Mutating a minibinder against a cyanobacterial kinase

The target is serine/threonine-protein kinase B from Cyanobacteriota, possibly just one domain of it.

Target sequence: MDAKELIRLYNSGQRYFPAANLVRVKLIAAYLPGINLWGADLRRANLAKAKLWGADLSHANLANANLTRANLSGVKLNQANLRGAKLNLAKFYGADFTGAYYDDSTRFSRGFDPESRNMQKF

Starting binder sequence: MSKYNLNKDDQPFDEEILKQFKKIAEMYAKFTKKFAKKIKKYAKSSNFKDKNSKDYKEYKDSKEQYGWFSKRGKEQKELVAAVEKLQ

All structures and effects described here are computed predictions, judged at the binding interface, rather than measurements.

Q: What happens when the starting binder takes valine in place of both Phe13 and Glu64, and lysine in place of Trp68?

A: It is predicted to bind far more weakly. In helix 2, Trp68 lies against the target's Tyr16, Asn36 and Asp56 and hydrogen-bonds to Asp56. Lysine keeps only Tyr16, so losing the broad ring is a plausible cause. Val13, in the binder's loop, still meets the target's Tyr93, and position 64 grazes its Tyr16 either way. The starting design remains the template.

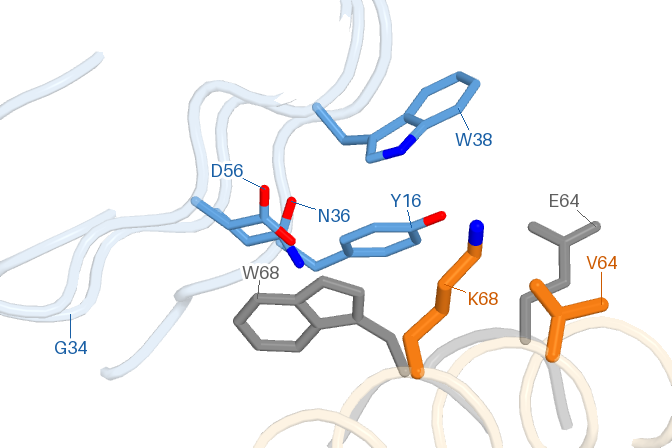
Lysine in place of Trp68 and valine in place of Glu64 near the target's Tyr16, Asn36 and Asp56, with old side chains gray, new ones orange and target residues blue. These views use one predicted model apiece and draw its polar contacts as dashes; the text counts only contacts that most of the models share.

Q: How does the template fare with arginine in place of Asp10, tyrosine in place of Ile17 and glycine in place of Glu75?

A: The predicted loss is large, and the binder cannot be placed reliably. The loop's Asp10 and helix 2's Glu75 form salt bridges with the target's Arg117 and Lys76, which neither replacement can do. Tyrosine may also crowd the spot where Ile17, in helix 1, meets the target's Tyr93.

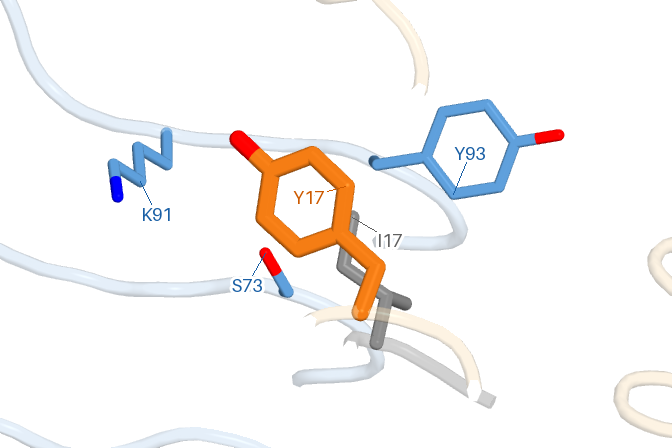
Tyrosine in place of Ile17 near the target's Ser73, Lys91 and Tyr93.

Q: What about glutamine in place of Met1, phenylalanine in place of Tyr28 and alanine in place of Leu86?

A: This design is expected to be a stronger binder, and it becomes the template. In helix 1, Tyr28 hydrogen-bonds to the backbone of the target's Gly54, whereas phenylalanine, lacking the hydroxyl, only brushes Gly34 and Gly54. The binder's Arg72 now bonds to that backbone, and its Ile17 reaches the target's Ser73. Removing the hydroxyl may make room for the arginine, though no mutation is tested alone. Positions 1 and 86, at the chain's ends, make no lasting contact before or after.

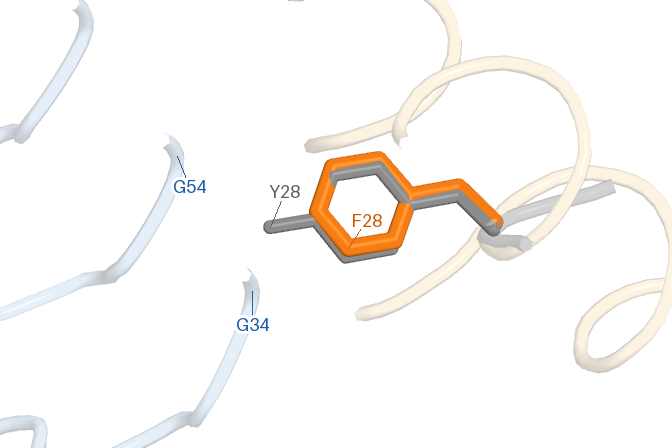
Phenylalanine in place of Tyr28 beside the target's Gly34 and Gly54.

Q: What follows from threonine in place of Phe13, leucine in place of Met27 and glutamate in place of Phe31?

A: A much weaker binder is expected, with no dependable pose, so the template stays. Phe13 rests on the target's Tyr93, while Met27 and Phe31 of helix 1 lie along its Arg15. Glutamate could in principle pair with arginine, but nonpolar cover may matter more here.

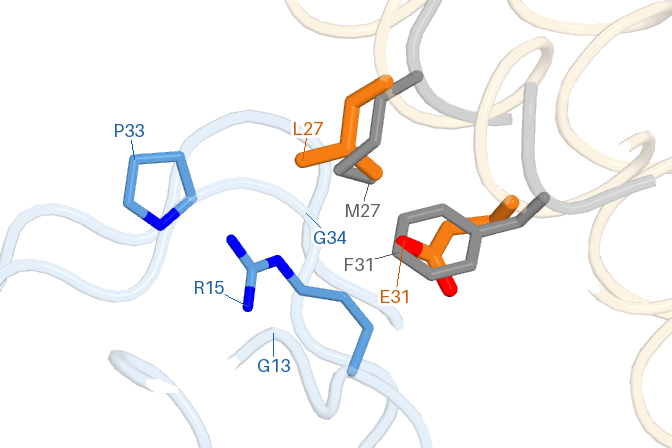
Leucine in place of Met27 and glutamate in place of Phe31 near the target's Gly13, Arg15 and Gly34.

Q: Suppose the binder has methionine in place of both Ile17 and Arg72, and valine in place of Phe69?

A: Predicted binding falls steeply, and its position on the target becomes uncertain. In helix 2, Arg72 donates a hydrogen bond to the backbone of the target's Gly54, which methionine cannot, and Phe69 covers the target's Arg15 with a ring that valine lacks. Ile17's fit against the target's Trp53, Ser73 and Tyr93 may suffer too.

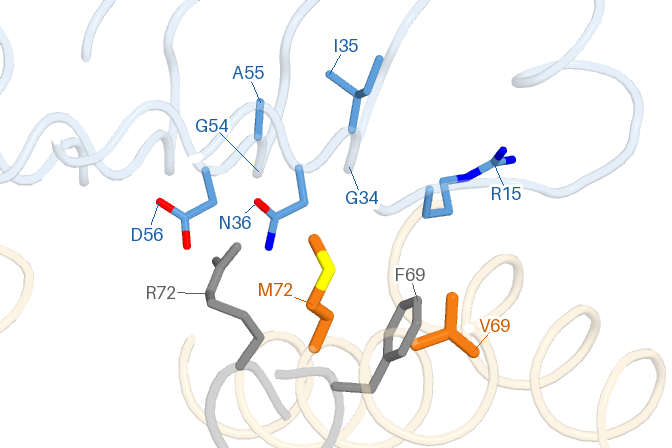
Methionine in place of Arg72 and valine in place of Phe69 near the target's Arg15, Gly54 and Asp56.

Q: What comes of aspartate in place of Asn5, leucine in place of Gln11 and glutamate in place of Met27?

A: This step brings a large predicted loss. In the loop, Asp5 adds a salt bridge to the target's Arg117, which asparagine only touches, and backbone hydrogen bonds to its Gly94 and Ala95. But Leu11 cannot make Gln11's hydrogen bonds to the backbone of the target's Phe92 and Tyr93. Glu27 also loses methionine's hold on the target's Gly34 and hardly reaches Arg15. These costs apparently outweigh the new bonds.

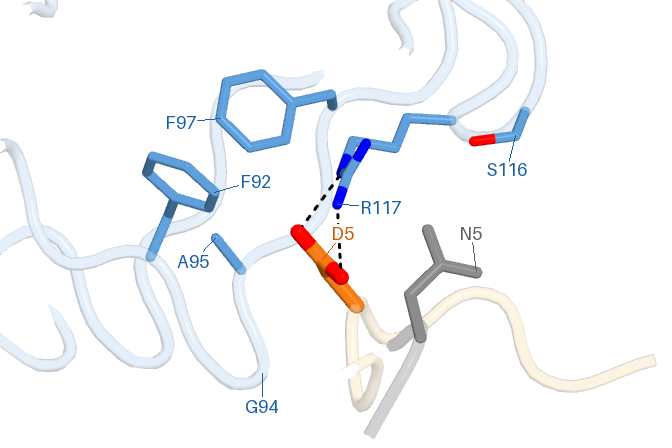
Aspartate in place of Asn5 near the target's Gly94, Ala95 and Arg117.

Q: How does helix 1 respond to valine in place of Ile17, alanine in place of Phe21 and threonine in place of Ile24?

A: The design is predicted to bind much more weakly. Ala21 loses phenylalanine's contact with the target's Ser73, Gly74 and Tyr93. Val17 no longer reaches the target's Trp53, and Thr24 only skims that ring, where isoleucine presses on it and on Pro33. Smaller side chains probably leave this patch underfilled, despite a new salt bridge from the binder's Asp14 to the target's Lys91.

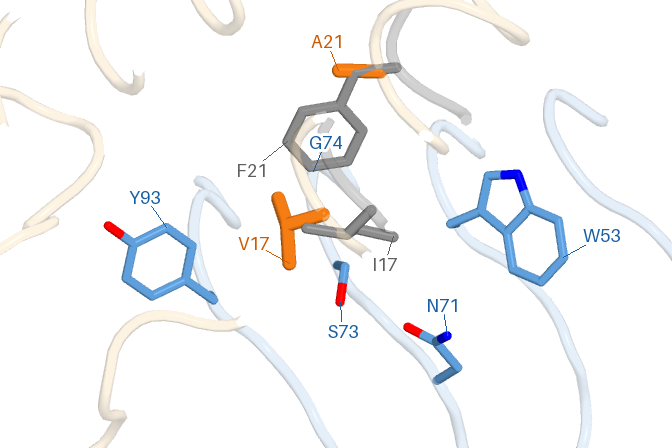
Valine in place of Ile17 and alanine in place of Phe21 near the target's Trp53, Ser73, Gly74 and Tyr93.

Q: And with methionine in place of Phe28, and leucine in place of both Glu64 and Arg72?

A: The result is expected to be a far weaker binder. Leu72 still touches the target's Asp56 and Lys76 but cannot hydrogen-bond to the Gly54 backbone, and the binder's Glu75 stops lying against Lys76. Positions 28 and 64 make only glancing contact before and after, so the missing arginine is the likeliest explanation.

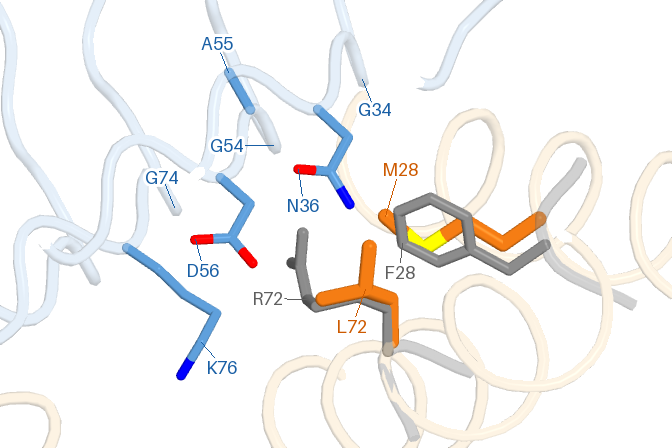
Leucine in place of Arg72 and methionine in place of Phe28 near the target's Gly54, Asp56 and Lys76.

Q: What is the effect of phenylalanine in place of Pro12, methionine in place of Phe21 and glutamate in place of Arg72?

A: The predicted loss is severe, and no trustworthy pose emerges. Glutamate cannot supply Arg72's bond to the target's Gly54 and could be repelled by its Asp56. Methionine lacks the flat face that Phe21 lays on the target's Gly74. Pro12 only grazes the target's Tyr93 but may help shape the binder's loop.

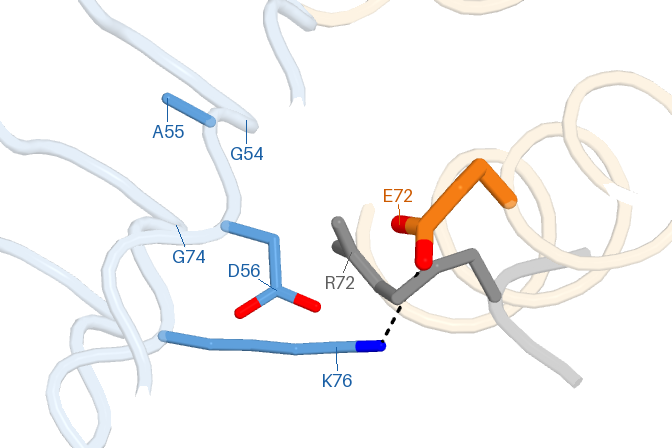
Glutamate in place of Arg72 near the target's Gly54, Asp56 and Lys76.

Q: Where do isoleucine in place of Leu6, asparagine in place of Phe21 and phenylalanine in place of Gln65 lead?

A: They lead to much weaker predicted binding and an uncertain placement. The loop's Leu6 and helix 1's Phe21 both touch the target's Tyr93, and helix 2's Gln65 touches its Tyr16. Small, polar asparagine seems a poor substitute for a packed ring, although the other mutations may share the blame.

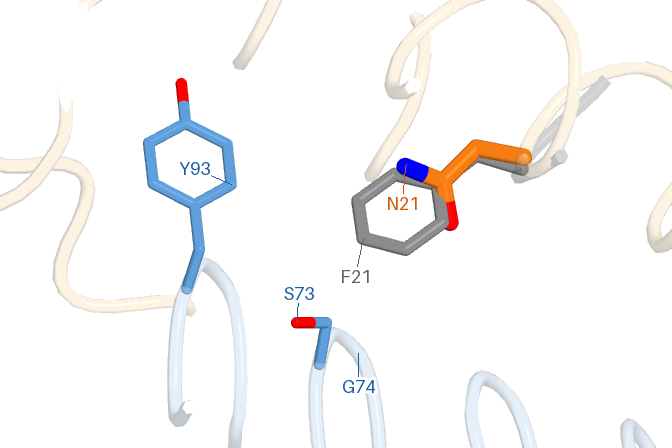
Asparagine in place of Phe21, with the variant laid onto the earlier design's pose, near the target's Ser73, Gly74 and Tyr93.

Q: What if the binder carries histidine in place of Asp10, leucine in place of Ile17 and serine in place of Arg72?

A: It is predicted to bind far more weakly. Serine appears too short to bridge the gap, losing Arg72's contacts with the target's Gly54, Asp56 and Lys76. Leu17 keeps the target's Ser73 and Tyr93 but misses Trp53. His10 gives up aspartate's faint contacts around the target's Arg110 and Arg117, and the binder's Gln11 loses its bond to the Tyr93 backbone.

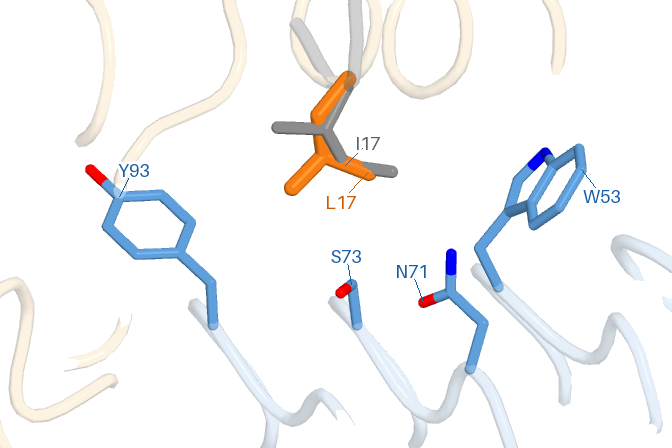
Leucine in place of Ile17 near the target's Trp53, Ser73 and Tyr93.

Q: How about threonine in place of Tyr4, histidine in place of Asp10 and glutamine in place of Ile17?

A: A large loss is predicted, with the binding pose left unresolved. Threonine lacks the ring that the loop's Tyr4 rests on the target's Gly94, and histidine removes a negative charge near its arginines. Glutamine puts a polar group between the target's Trp53 and Tyr93, where isoleucine's compact, nonpolar shape probably fits better.

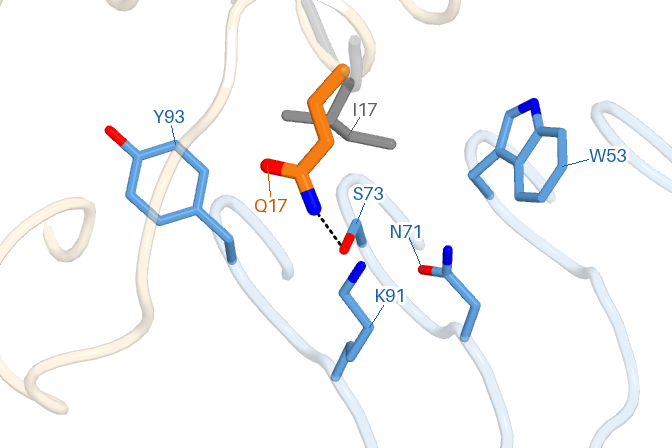
Glutamine in place of Ile17 near the target's Trp53, Ser73 and Tyr93.

Q: What results from tyrosine in place of Lys3, arginine in place of Ile24 and aspartate in place of Glu75?

A: This variant is expected to be a much weaker binder, and its placement is unreliable. Arginine brings length and charge to Ile24's nonpolar seat on the target's Pro33 and Trp53, a likely mismatch. Aspartate keeps Glu75's charge but may fall short of the target's Lys76. The loop's Lys3 has only slight contact to lose, at the target's Ala95 and Asp96.

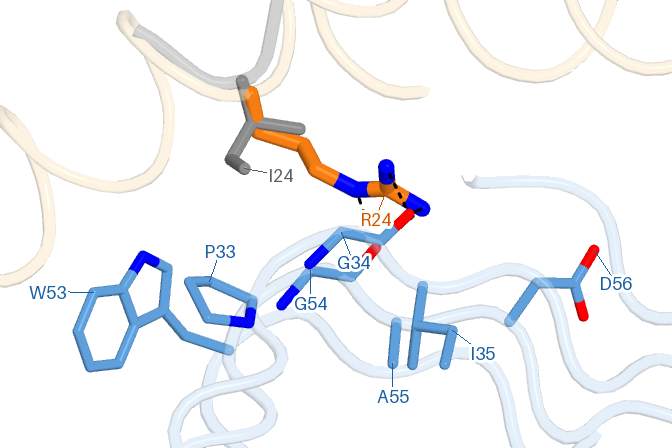
Arginine in place of Ile24 near the target's Pro33, Trp53 and Gly54.

Q: What do arginine in place of Leu6, leucine in place of Phe13 and valine in place of Phe31 do?

A: Together they weaken predicted binding greatly and leave no convincing pose. Leu6 and Phe13 both lean on the target's Tyr93, so making one charged and the other smaller may loosen the loop's grip. Valine also offers less surface than Phe31 to the target's Arg15.

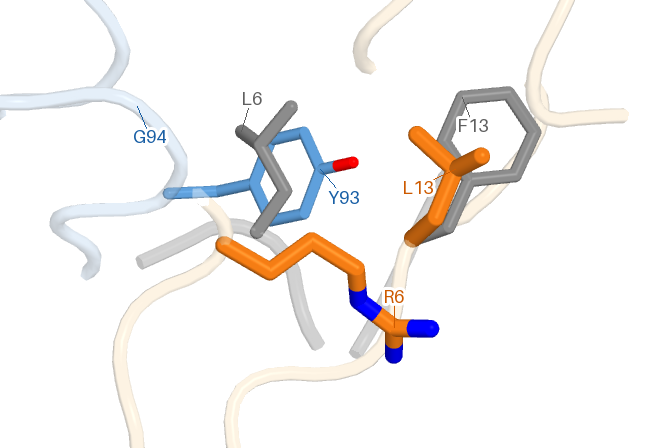
Arginine in place of Leu6 and leucine in place of Phe13 near the target's Tyr93 and Gly94.

Q: What changes with threonine in place of Phe21, tyrosine in place of Met27 and leucine in place of Val83?

A: The design is predicted to bind much more weakly, without a well-defined position. Threonine removes Phe21's ring from the target's Ser73, Gly74 and Tyr93, and helix 2's Val83 touches that same tyrosine, where leucine may fit differently. A rigid ring at position 27 may not follow the target's Arg15 and Gly34 as methionine does.

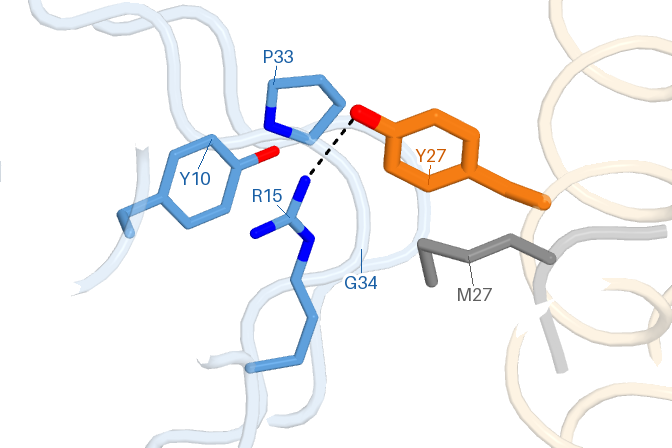
Tyrosine in place of Met27 near the target's Arg15, Pro33 and Gly34.

Q: How does the binder do with aspartate in place of Tyr4, leucine in place of Ile24 and tyrosine in place of Glu64?

A: It takes a heavy predicted loss. Leu24 preserves contact with the target's Pro33 and Trp53, and position 64 still just skims its Tyr16. Asp4, however, loses tyrosine's contact with the target's Gly94, while the binder's Asn5 leaves Arg117 and its Gln11 drops the bond to Tyr93. This suggests that Tyr4 helps hold the loop down.

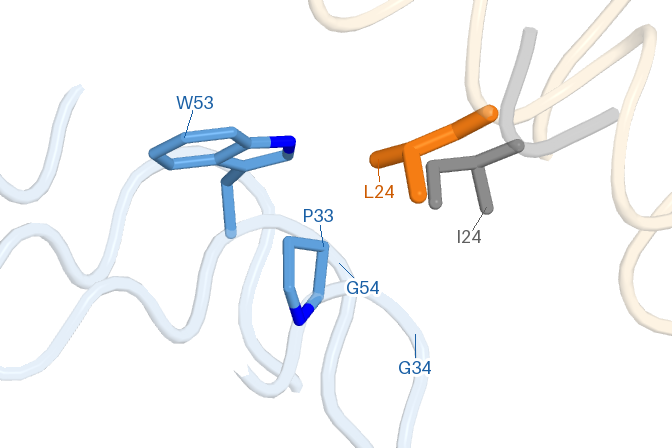
Leucine in place of Ile24 near the target's Pro33 and Trp53.

Q: What happens with methionine in place of Leu6, tryptophan in place of Phe31 and glutamine in place of Glu75?

A: A far weaker binder is expected. Met6 still touches the target's Tyr93, though the binder's Gln11 loses its bond there. Trp31 meets the target's Gly13 instead of Arg15, which the binder's Met27 also leaves. Neutral Gln75 stays beside the target's Lys76 without the salt bridge. These modest mutations seem to erode several sites at once.

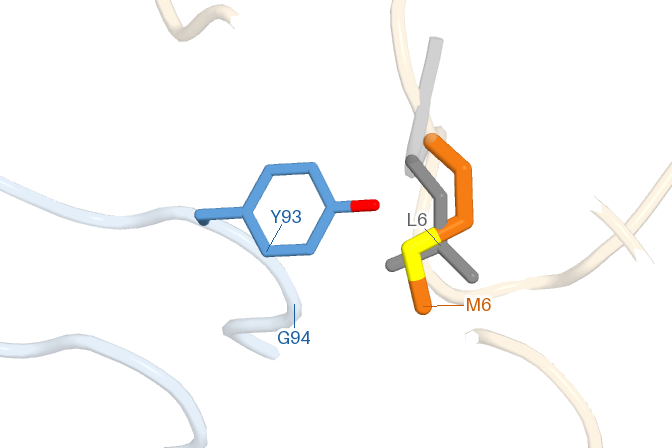
Methionine in place of Leu6 near the target's Tyr93 and Gly94.

Q: What comes of aspartate in place of Lys8, alanine in place of Lys23 and isoleucine in place of Val80?

A: This design is predicted to bind more tightly and becomes the template. The loop's Lys8 only brushes the target's Ser116 and like-charged Arg117, whereas aspartate forms a salt bridge with that arginine. The binder's Gln11 adds a bond to the backbone of the target's Ala90, and its Ile24 reaches Gly54, although Ile17 leaves Ser73. The charge reversal is a plausible cause, but positions 23 and 80, in helices 1 and 2, could contribute without steadily touching the target.

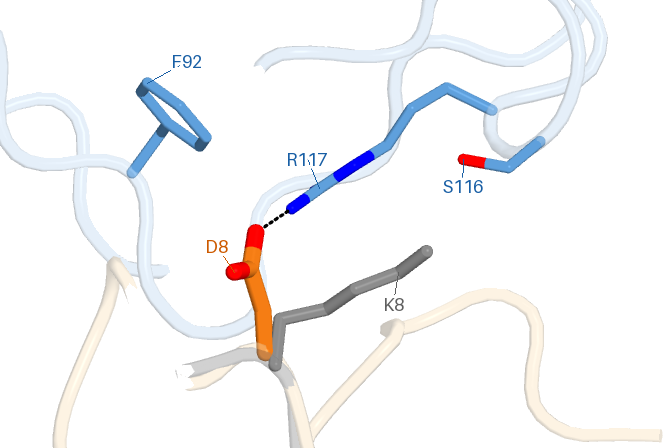
Aspartate in place of Lys8 near the target's Ser116 and Arg117.

This template is the best design overall, with a confidently modelled interface and a predicted gain over the start. It carries forward Gln1, Asp8, Ala23, Phe28, Ile80 and Ala86.

Final binder sequence: QSKYNLNDDDQPFDEEILKQFKAIAEMFAKFTKKFAKKIKKYAKSSNFKDKNSKDYKEYKDSKEQYGWFSKRGKEQKELIAAVEKAQ

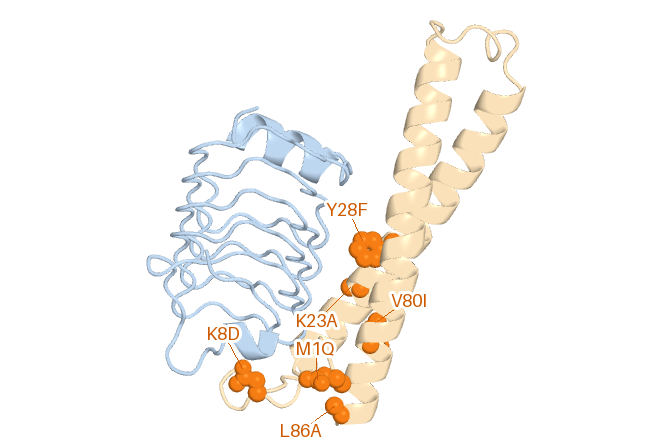
The whole final complex, with the target pale blue, the binder pale orange and side chains that differ from the start as orange spheres.

Every step changes several residues, so the preferences are inferences. The predictions favor nonpolar cover for the target's Tyr93, from the binder's Leu6, Phe13, Ile17, Phe21 and Val83. They favor Ile24 on the target's Pro33 and Trp53, and Met27, Phe31 and Phe69 along its Arg15. Rings suit binder positions 4 and 68, against the target's Gly94 and Tyr16 respectively, and phenylalanine appears to serve at 28.

For polar contacts, the predictions favor the binder's Gln11 and Arg72 bonding to the target's backbone, Trp68 bonding to its Asp56, and acidic side chains at 8 and 75 facing its Arg117 and Lys76. They argue against shrinking or charging the nonpolar contacts, replacing Arg72, or gaining a salt bridge at the cost of existing packing and backbone hydrogen bonds.